The target is a DUF3168 domain-containing protein from Aeromonas, or possibly one domain of it. The binding site combines a stretch of β-strand with neighbouring helices, and the binder is a 125-residue nanobody.

Target sequence: MIEAAIIKTIKTCYSNAYLGFLPEGTSNGVVVSVLSTRALPLLKRTELRRRDAIINLKIFGASVIEAKDIQHKLMRLFDGVKIDVDARGYRYEMVINVVNANDMFLGTDKFSQLDISVIYYEYPII

Starting nanobody sequence: QVQLVETGGGLVQAGGSLRLSCAASGRTSDVLDYAWFRQAPGTEREFVALINTYGTTNYADSVKGRFVISRDNDKNMAYLQMNSLKSEDTAIYYCGAAKRIILRPEIGPSLFDYWGQGTQVTVSS

Modelled complex:
């Protein structure tokens, strides 16, 4: 699943990355979720399917400054970058762009966030 | 756009050490990963070591525990410390650089966008 590839990539520069929600007893970290997915039809039946995903990253820090610092690191990690990664029995070839950055510091939940566009191929590892 | 120059090759006795350097110049902001490959006569270019932009390393089994890759991002340099050299380590060593982050165990030369001209390492018995 593409979220595993994204989490593995985030962990090269920030260790606290999680799928869907923060673990119990954890107040800080980056939460990865898929907003939308799309597979392009292939002209030939046996070819790899190119996939498009929009992935949301919610960034919970100990302070506003820490959350913004992590957001900046992740923007530099993902904007206009090619990434080849193996995750959970699949090989991913990804091209990633940052498509939205905002903050939600007003209200009960306070976080920075990013939306990234991921164009990718997914290969099973034999 | 990016030029890579290897230095530090030479003749060394078995059991000895060498340190290779790779200097990147030009559009160095494009460089994310550095790798060392080597090629002996009559063989294909063989992966030796990789270091990504965040310092994560990967090594070929044949050099694990003997070779150490490192980098200095401020100087646009990559290094290969080669210890406990064997005659089998005799080859031309090439520095490669990639415009991508590589997080997979199988690392071939096609993943790399820039190459140096190589430096000879010769290990005598």
């Amino acid at each position: 699943m593409i979220e595993a590839a994204i989490i593995k990539t985030i962990k090269t520069c920030y260790s606290n990355a999680y799928l869907g929600f923060l673990p119990e007893g954890t107040s800080n970290g980056v939460v990865v979720s898929v907003l939308s997915t799309r597979a392009l039809p292939l002209l030939k039946r046996t070819e790899l399917r190119r996939r498009d995903a929009i992935i949301n990253l919610k960034i919970f820090g100990a302070s506003v400054i820490e959350a913004k610092d992590i957001q900046h690191k992740l923007m530099r990690l993902f904007d206009g970058v090619k990434i080849d990664v193996d995750a959970r029995g699949y090989r991913y070839e990804m091209v990633i762009n940052v498509v939205n950055a905002n903050d939600m510091f007003l209200g009960t939940d306070k976080f920075s966030q990013l939306d990234i566009s991921v164009i990718y191929y997914e290969y099973p590892i034999i | 756009q990016v030029q890579l120059v290897e230095t530090g090759g030479g003749l060394v006795q078995a059991g000895g050490s060498l340190r290779l350097s790779c200097a990147a110049s030009g559009r160095t902001s494009d460089v994310l990963d550095y790798a060392w490959f080597r090629q002996a006569p009559g063989t294909e270019r063989e992966f030796v070591a990789l270091i990504n932009t965040y310092g994560t390393t990967n090594y070929a089994d044949s050099v694990k525990g003997r070779f150490v890759i490192s980098r200095d991002n401020d100087k646009n340099m990559a290094y290969l410390q080669m210890n406990s050299l064997k005659s089998e380590d005799t080859a031309i060593y090439y520095c490669g650089a990639a415009k991508r982050i590589i997080l997979r165990p199988e690392i071939g030369p096609s993943l790399f966008d820039y190459w140096g001209q190589g430096t000879q390492v010769t290990v005598s018995s």

All structures and binding outcomes here are computed predictions rather than laboratory measurements. Numbering is sequential along each chain, and residues belong to the binder unless assigned to the target. At the start, CDR3 runs alongside target residues V81 to D86. Each step mutates the parent sequence, meaning the best design so far.

Step 1 is R100N in CDR3, where the arginine lies against target K82 and forms a salt bridge with target D84. The predicted effect on binding is a large impairment. The variant has no reliable placement on the target, plausibly because the short, neutral asparagine cannot replace the salt bridge.

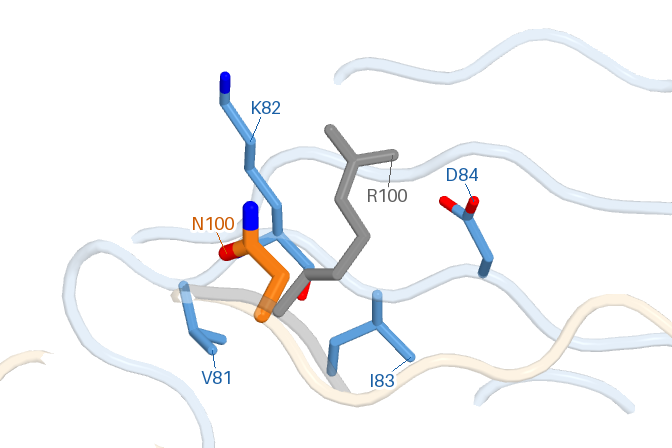
R100N overlaid on the parent pose, with the old side chain gray, the new one orange and target V81, K82, I83 and D84 blue. Dashes in these pictures mark polar contacts in a single prediction; the text follows the consensus of the predictions, so the two can differ.

Step 2 combines R100L, L103W, R104K and P105Y. Beyond the contacts of R100, L103 meets target T9, T12 and V85, R104 meets target D84, D86 and R91, and P105 meets target D86. So edited, the nanobody is predicted to bind far less strongly. Its position is uncertain, and no one mutation can be blamed.

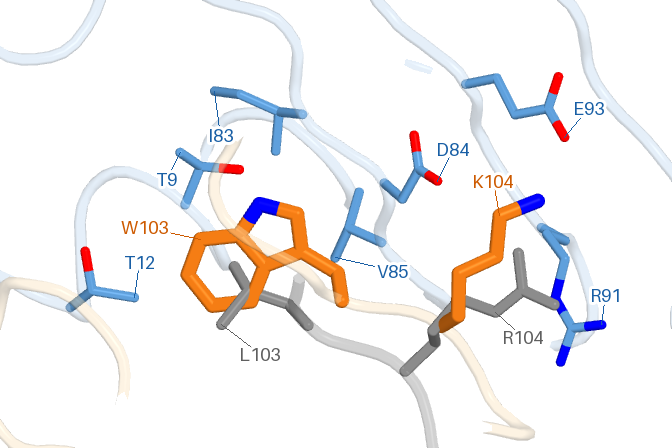
L103W and R104K overlaid on the parent pose, near target T9, T12, D84, V85 and R91.

Step 3, I102P, replaces a CDR3 residue that only grazes target D84. In short, modelled binding is much worse. No dependable complex emerges. Both flanking residues hydrogen-bond to the target backbone, so proline may distort a segment that needs to pair as a strand.

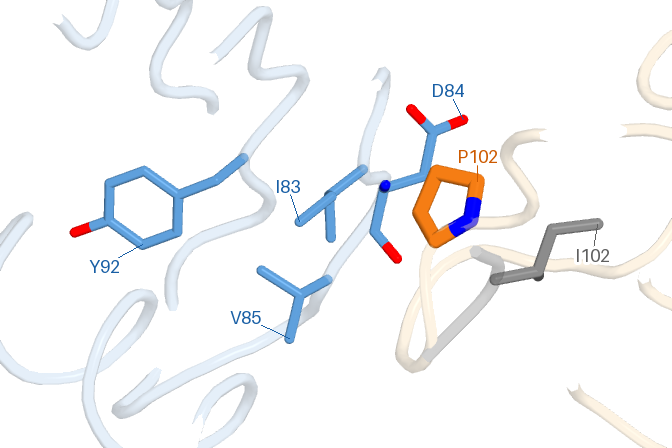
I102P overlaid on the parent pose, beside target I83, D84, V85 and Y92.

Step 4, N58K, alters a CDR2 residue with no persistent target contact. Impaired binding is the expected result. The variant's placement is uncertain, and the contacts do not explain the loss.

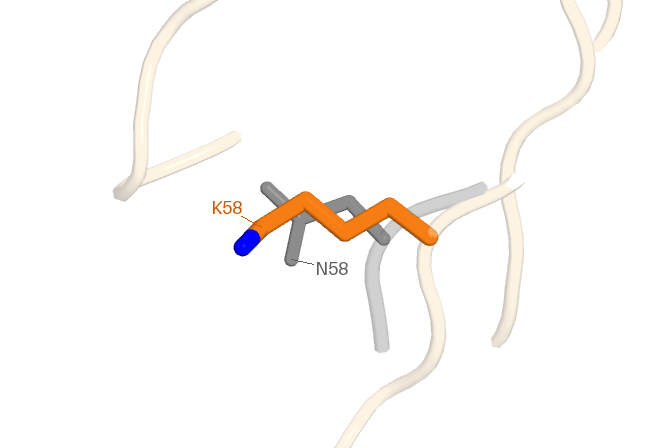
N58K, with no target residue close enough to show.

Step 5, R100Y, puts an aromatic ring in place of the arginine at target K82 and D84. The edited binder is expected to bind less strongly. No clear binding mode results, which suggests that bulk does not substitute for positive charge.

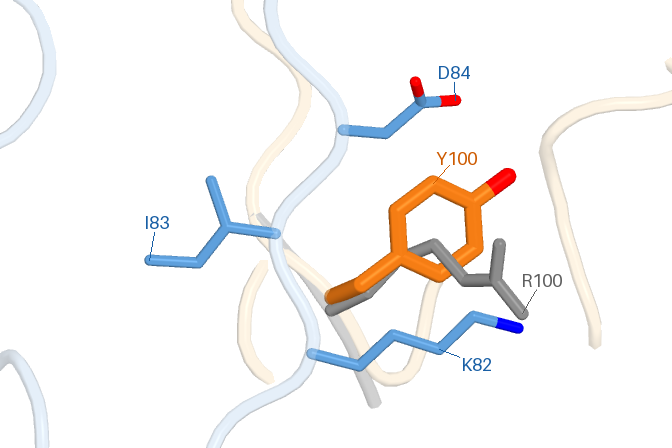
R100Y beside target K82, I83 and D84.

Step 6, D33S, removes a negative charge from a CDR1 position that makes no regular contact with the target. The upshot is better predicted binding, and this variant becomes the parent sequence. Serine makes no regular contact either, so the contacts leave the gain unexplained.

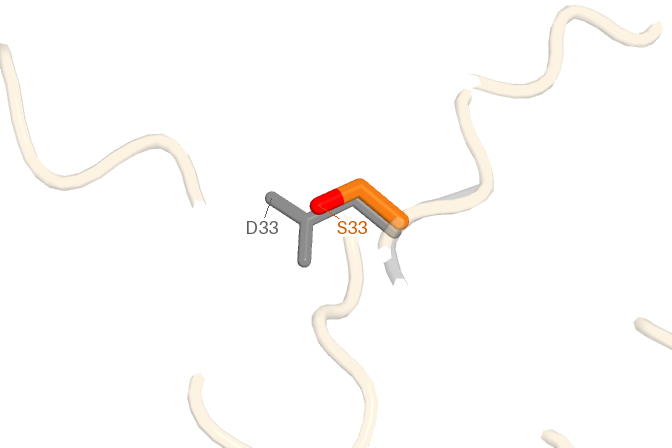
D33S, with no target residue within drawing range.

Step 7 is L103Y. The leucine rests against target T9, T12 and V85, while its backbone pairs with target D84 and D86. A large impairment of binding is predicted. The variant cannot be placed reliably, perhaps because tyrosine is too large for the space between helix and strand.

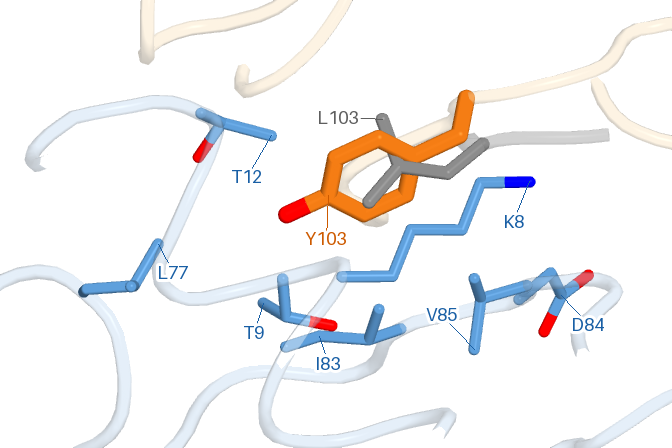
L103Y overlaid on the parent pose, near target K8, T9, T12 and V85.

Step 8 combines S33N, Y54F, R100L and G108R. Y54 in CDR2 touches target L77 and hydrogen-bonds to the backbone of target R76, R100 pairs with target D84, and the other two lack stable contacts. With these mutations, predicted binding is far weaker. The complex is poorly defined. Losing the hydroxyl and the salt bridge may contribute, but their effects are not separated.

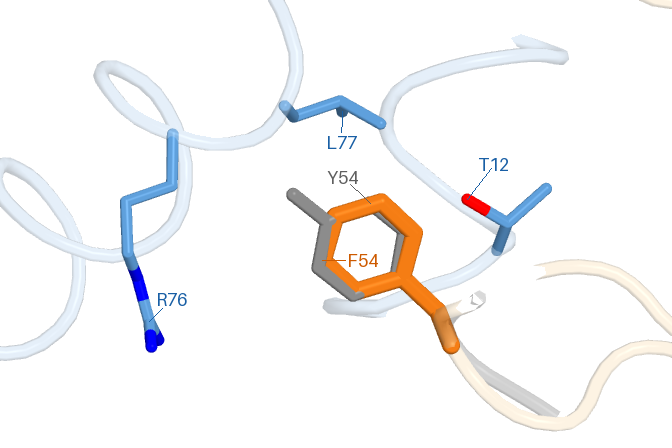
Y54F overlaid on the parent pose, near target T12, R76 and L77.

Step 9 applies R100L alone, at the contact with target K82 and D84. In brief, computed binding is much worse. No trustworthy pose is found, consistent with leucine offering a nonpolar surface but no partner for the target's carboxylate.

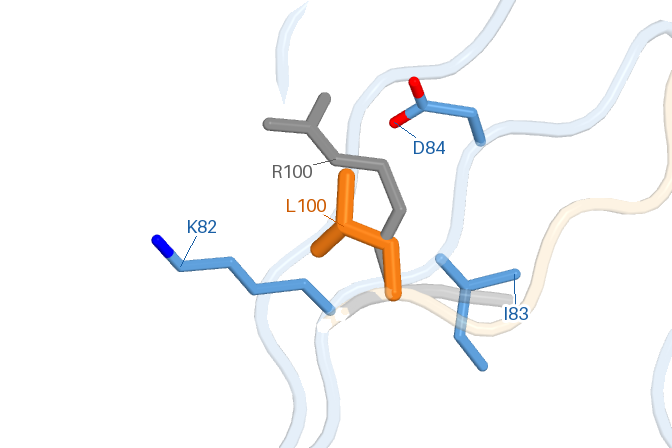
R100L overlaid on the parent pose, beside target K82, I83 and D84.

Step 10 combines T56M, L103M, P105D and L111S. L103 sits between the target's helix and strand, P105 lies against target D86, and T56 and L111 brush target T12 and D84, respectively. The expected outcome is severely impaired binding. The placement is unresolved, and a poorer fit of flexible methionine at 103 is only one possible cause.

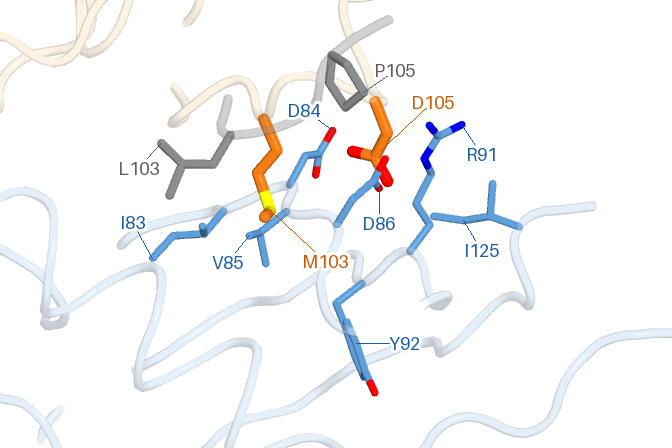
L103M and P105D overlaid on the parent pose, near target D84, V85, D86 and R91.

Step 11 combines N58H, R100L, L103G and R104L. N58 has no lasting contact, whereas the other three line the target strand from K82 to D86. This binder is predicted to bind far less strongly. It has no well-defined pose, plausibly because two positive charges and the side chain at 103 disappear together.

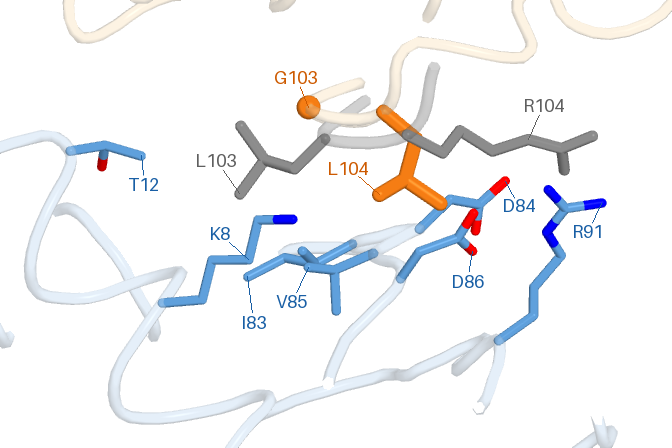
L103G and R104L overlaid on the parent pose, near target T12, D84, V85, D86 and R91.

Step 12, E106N, replaces a CDR3 glutamate that forms a salt bridge with target R91. Predicted binding is about unchanged, and the parent sequence is retained. Asparagine only skims target R91, suggesting that this salt bridge adds little, as is common for ion pairs exposed to water.

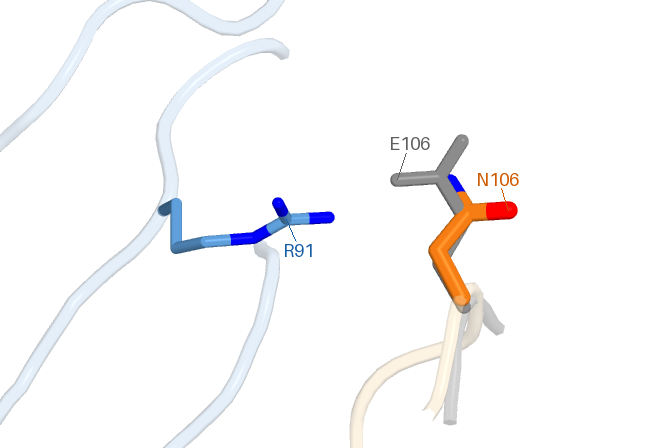
E106N beside target R91.

Step 13 combines Y54L, R100L, L103I and L111F. Y54 contacts target R76 and L77, R100 and L103 lie along the target strand, and L111 lightly touches target D84. A large loss of binding is predicted. No reliable arrangement emerges. R100L could suffice to explain this, given step 9, so the other mutations cannot be judged.

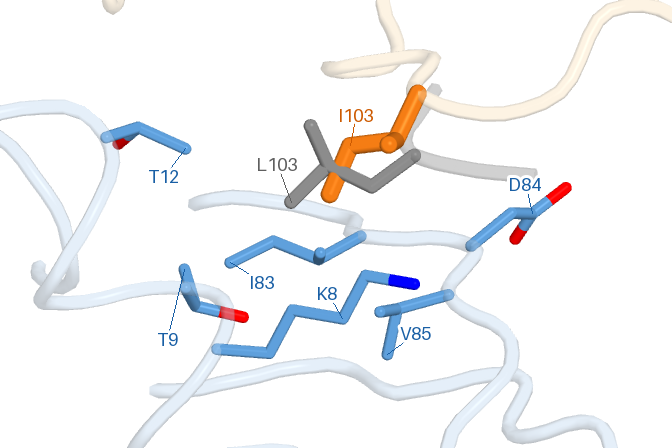
L103I overlaid on the parent pose, near target K8, T9, T12 and V85.

Step 14 is I101L. The isoleucine lies against target V81 and I83, and its backbone pairs with target K82 and D84. The edited nanobody is expected to bind far more strongly, and it becomes the parent sequence, retaining D33S. Leucine keeps the backbone bonds and the contact with target I83. R104 gains contact with target V85, while L103 loses its backbone bond to target D86 and P105 loosens from that residue. Moving the side-chain branch away from the backbone may let the loop settle better, although the contacts alone do not explain so large a gain.

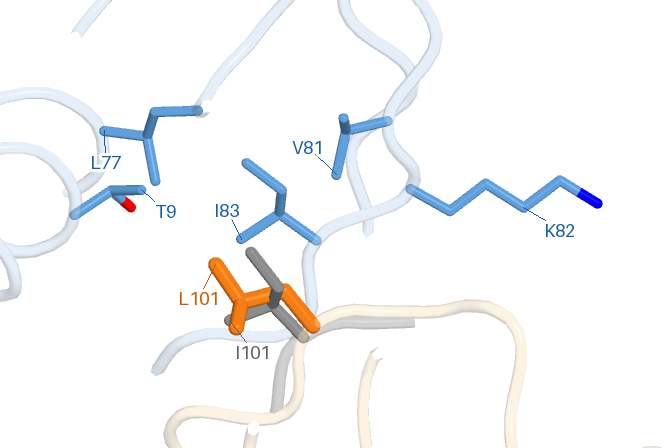
I101L among target T9, L77, V81, K82 and I83.

Step 15, Y54W, enlarges a side chain that now rests on target T12, C13 and L77. The result is worse modelled binding. Tryptophan keeps target L77 but exchanges the others for target T9, F78 and I83, and L103 also reaches target I83. The larger ring may shift CDR2 unfavorably despite its new hydrophobic contacts.

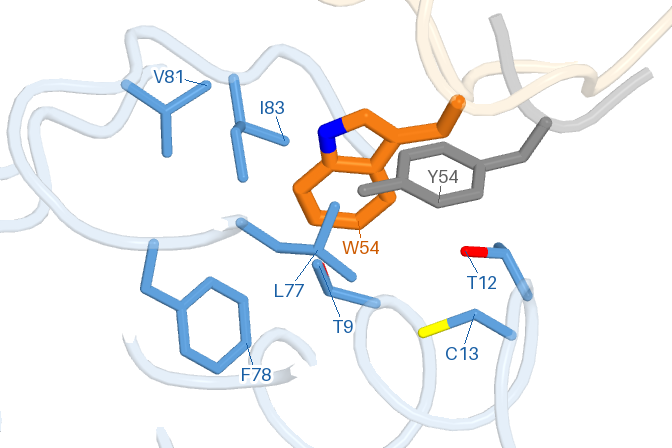
Y54W among target T9, T12, C13, L77, F78 and I83.

Step 16, P105R, replaces a proline now in marginal contact with target D86 and R91. This variant is predicted to bind less strongly. R105 makes a backbone hydrogen bond to target D86, but R104 no longer packs against target D84. Additional positive charge near binder R104 and target R91 may be unfavorable.

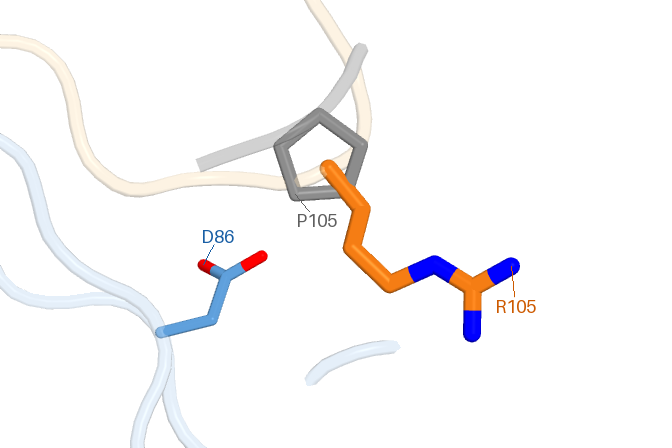
P105R beside target D86.

Step 17, R100H, changes the arginine that meets target K82 and D84. Put briefly, binding is expected to be much worse. Histidine still touches target K82, but offers target D84 a hydrogen bond in place of the salt bridge. P105 regains packing against target D86, and R104 loses its packing against target D84. Histidine is shorter and mostly neutral, which again suggests a need for arginine's charge and reach.

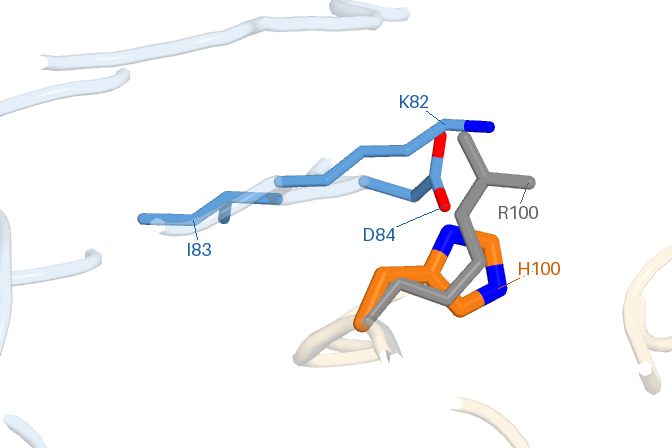
R100H beside target K82, I83 and D84.

Step 18 combines Y54T, P105D, E106S and G108S. Y54 contacts target T12, C13 and L77, P105 grazes target D86 and R91, E106 leans on target R91, and G108 has no consistent partner. Binding is predicted to improve, and all four mutations are carried forward. T54 keeps only target T12, S106 brushes target D86 and R91, and S108 remains without a partner. D105 lies against target D86 and makes a backbone hydrogen bond to it, despite their like charges. L101 gains contact with target V81, and the L103 backbone bonds to target K8 and D86. Closer strand pairing may underlie the gain, but no single mutation can be credited.

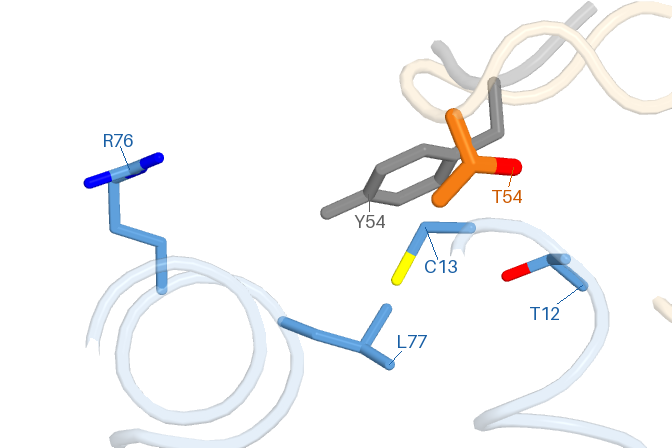
Y54T near target T12, C13, R76 and L77.

The best design overall comes from step 18 and carries D33S, Y54T, I101L, P105D, E106S and G108S. Its interface is modelled with confidence, and its predicted binding is far better than that of the starting nanobody.

Final sequence: QVQLVETGGGLVQAGGSLRLSCAASGRTSDVLSYAWFRQAPGTEREFVALINTTGTTNYADSVKGRFVISRDNDKNMAYLQMNSLKSEDTAIYYCGAAKRLILRDSISPSLFDYWGQGTQVTVSS

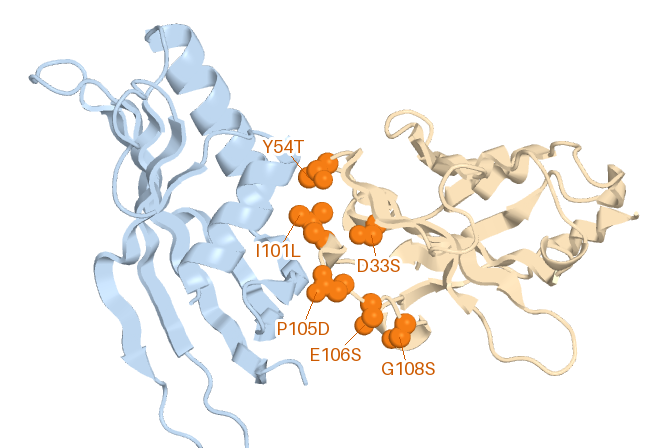
The final complex, with the target pale blue, the binder pale orange and the side chains that differ from the start as orange spheres.

The predictions favor a CDR3 whose backbone at positions 101 and 103 pairs with target K82, D84 and D86. They favor arginine at 100 for the salt bridge to target D84, leucine over isoleucine at 101 against target V81 and I83, and leucine at 103 between the target's helix and strand. R104 also pairs with target D84, although it is never changed alone. Around this core, threonines at 54 and 56 meet target T12, serine is preferred to aspartate at 33, aspartate is accommodated at 105 in the final combination, and the charge at 106 appears dispensable. The predictions disfavor asparagine, tyrosine, leucine or histidine at 100, proline at 102, tyrosine at 103, arginine at 105, tryptophan at 54 and lysine at 58.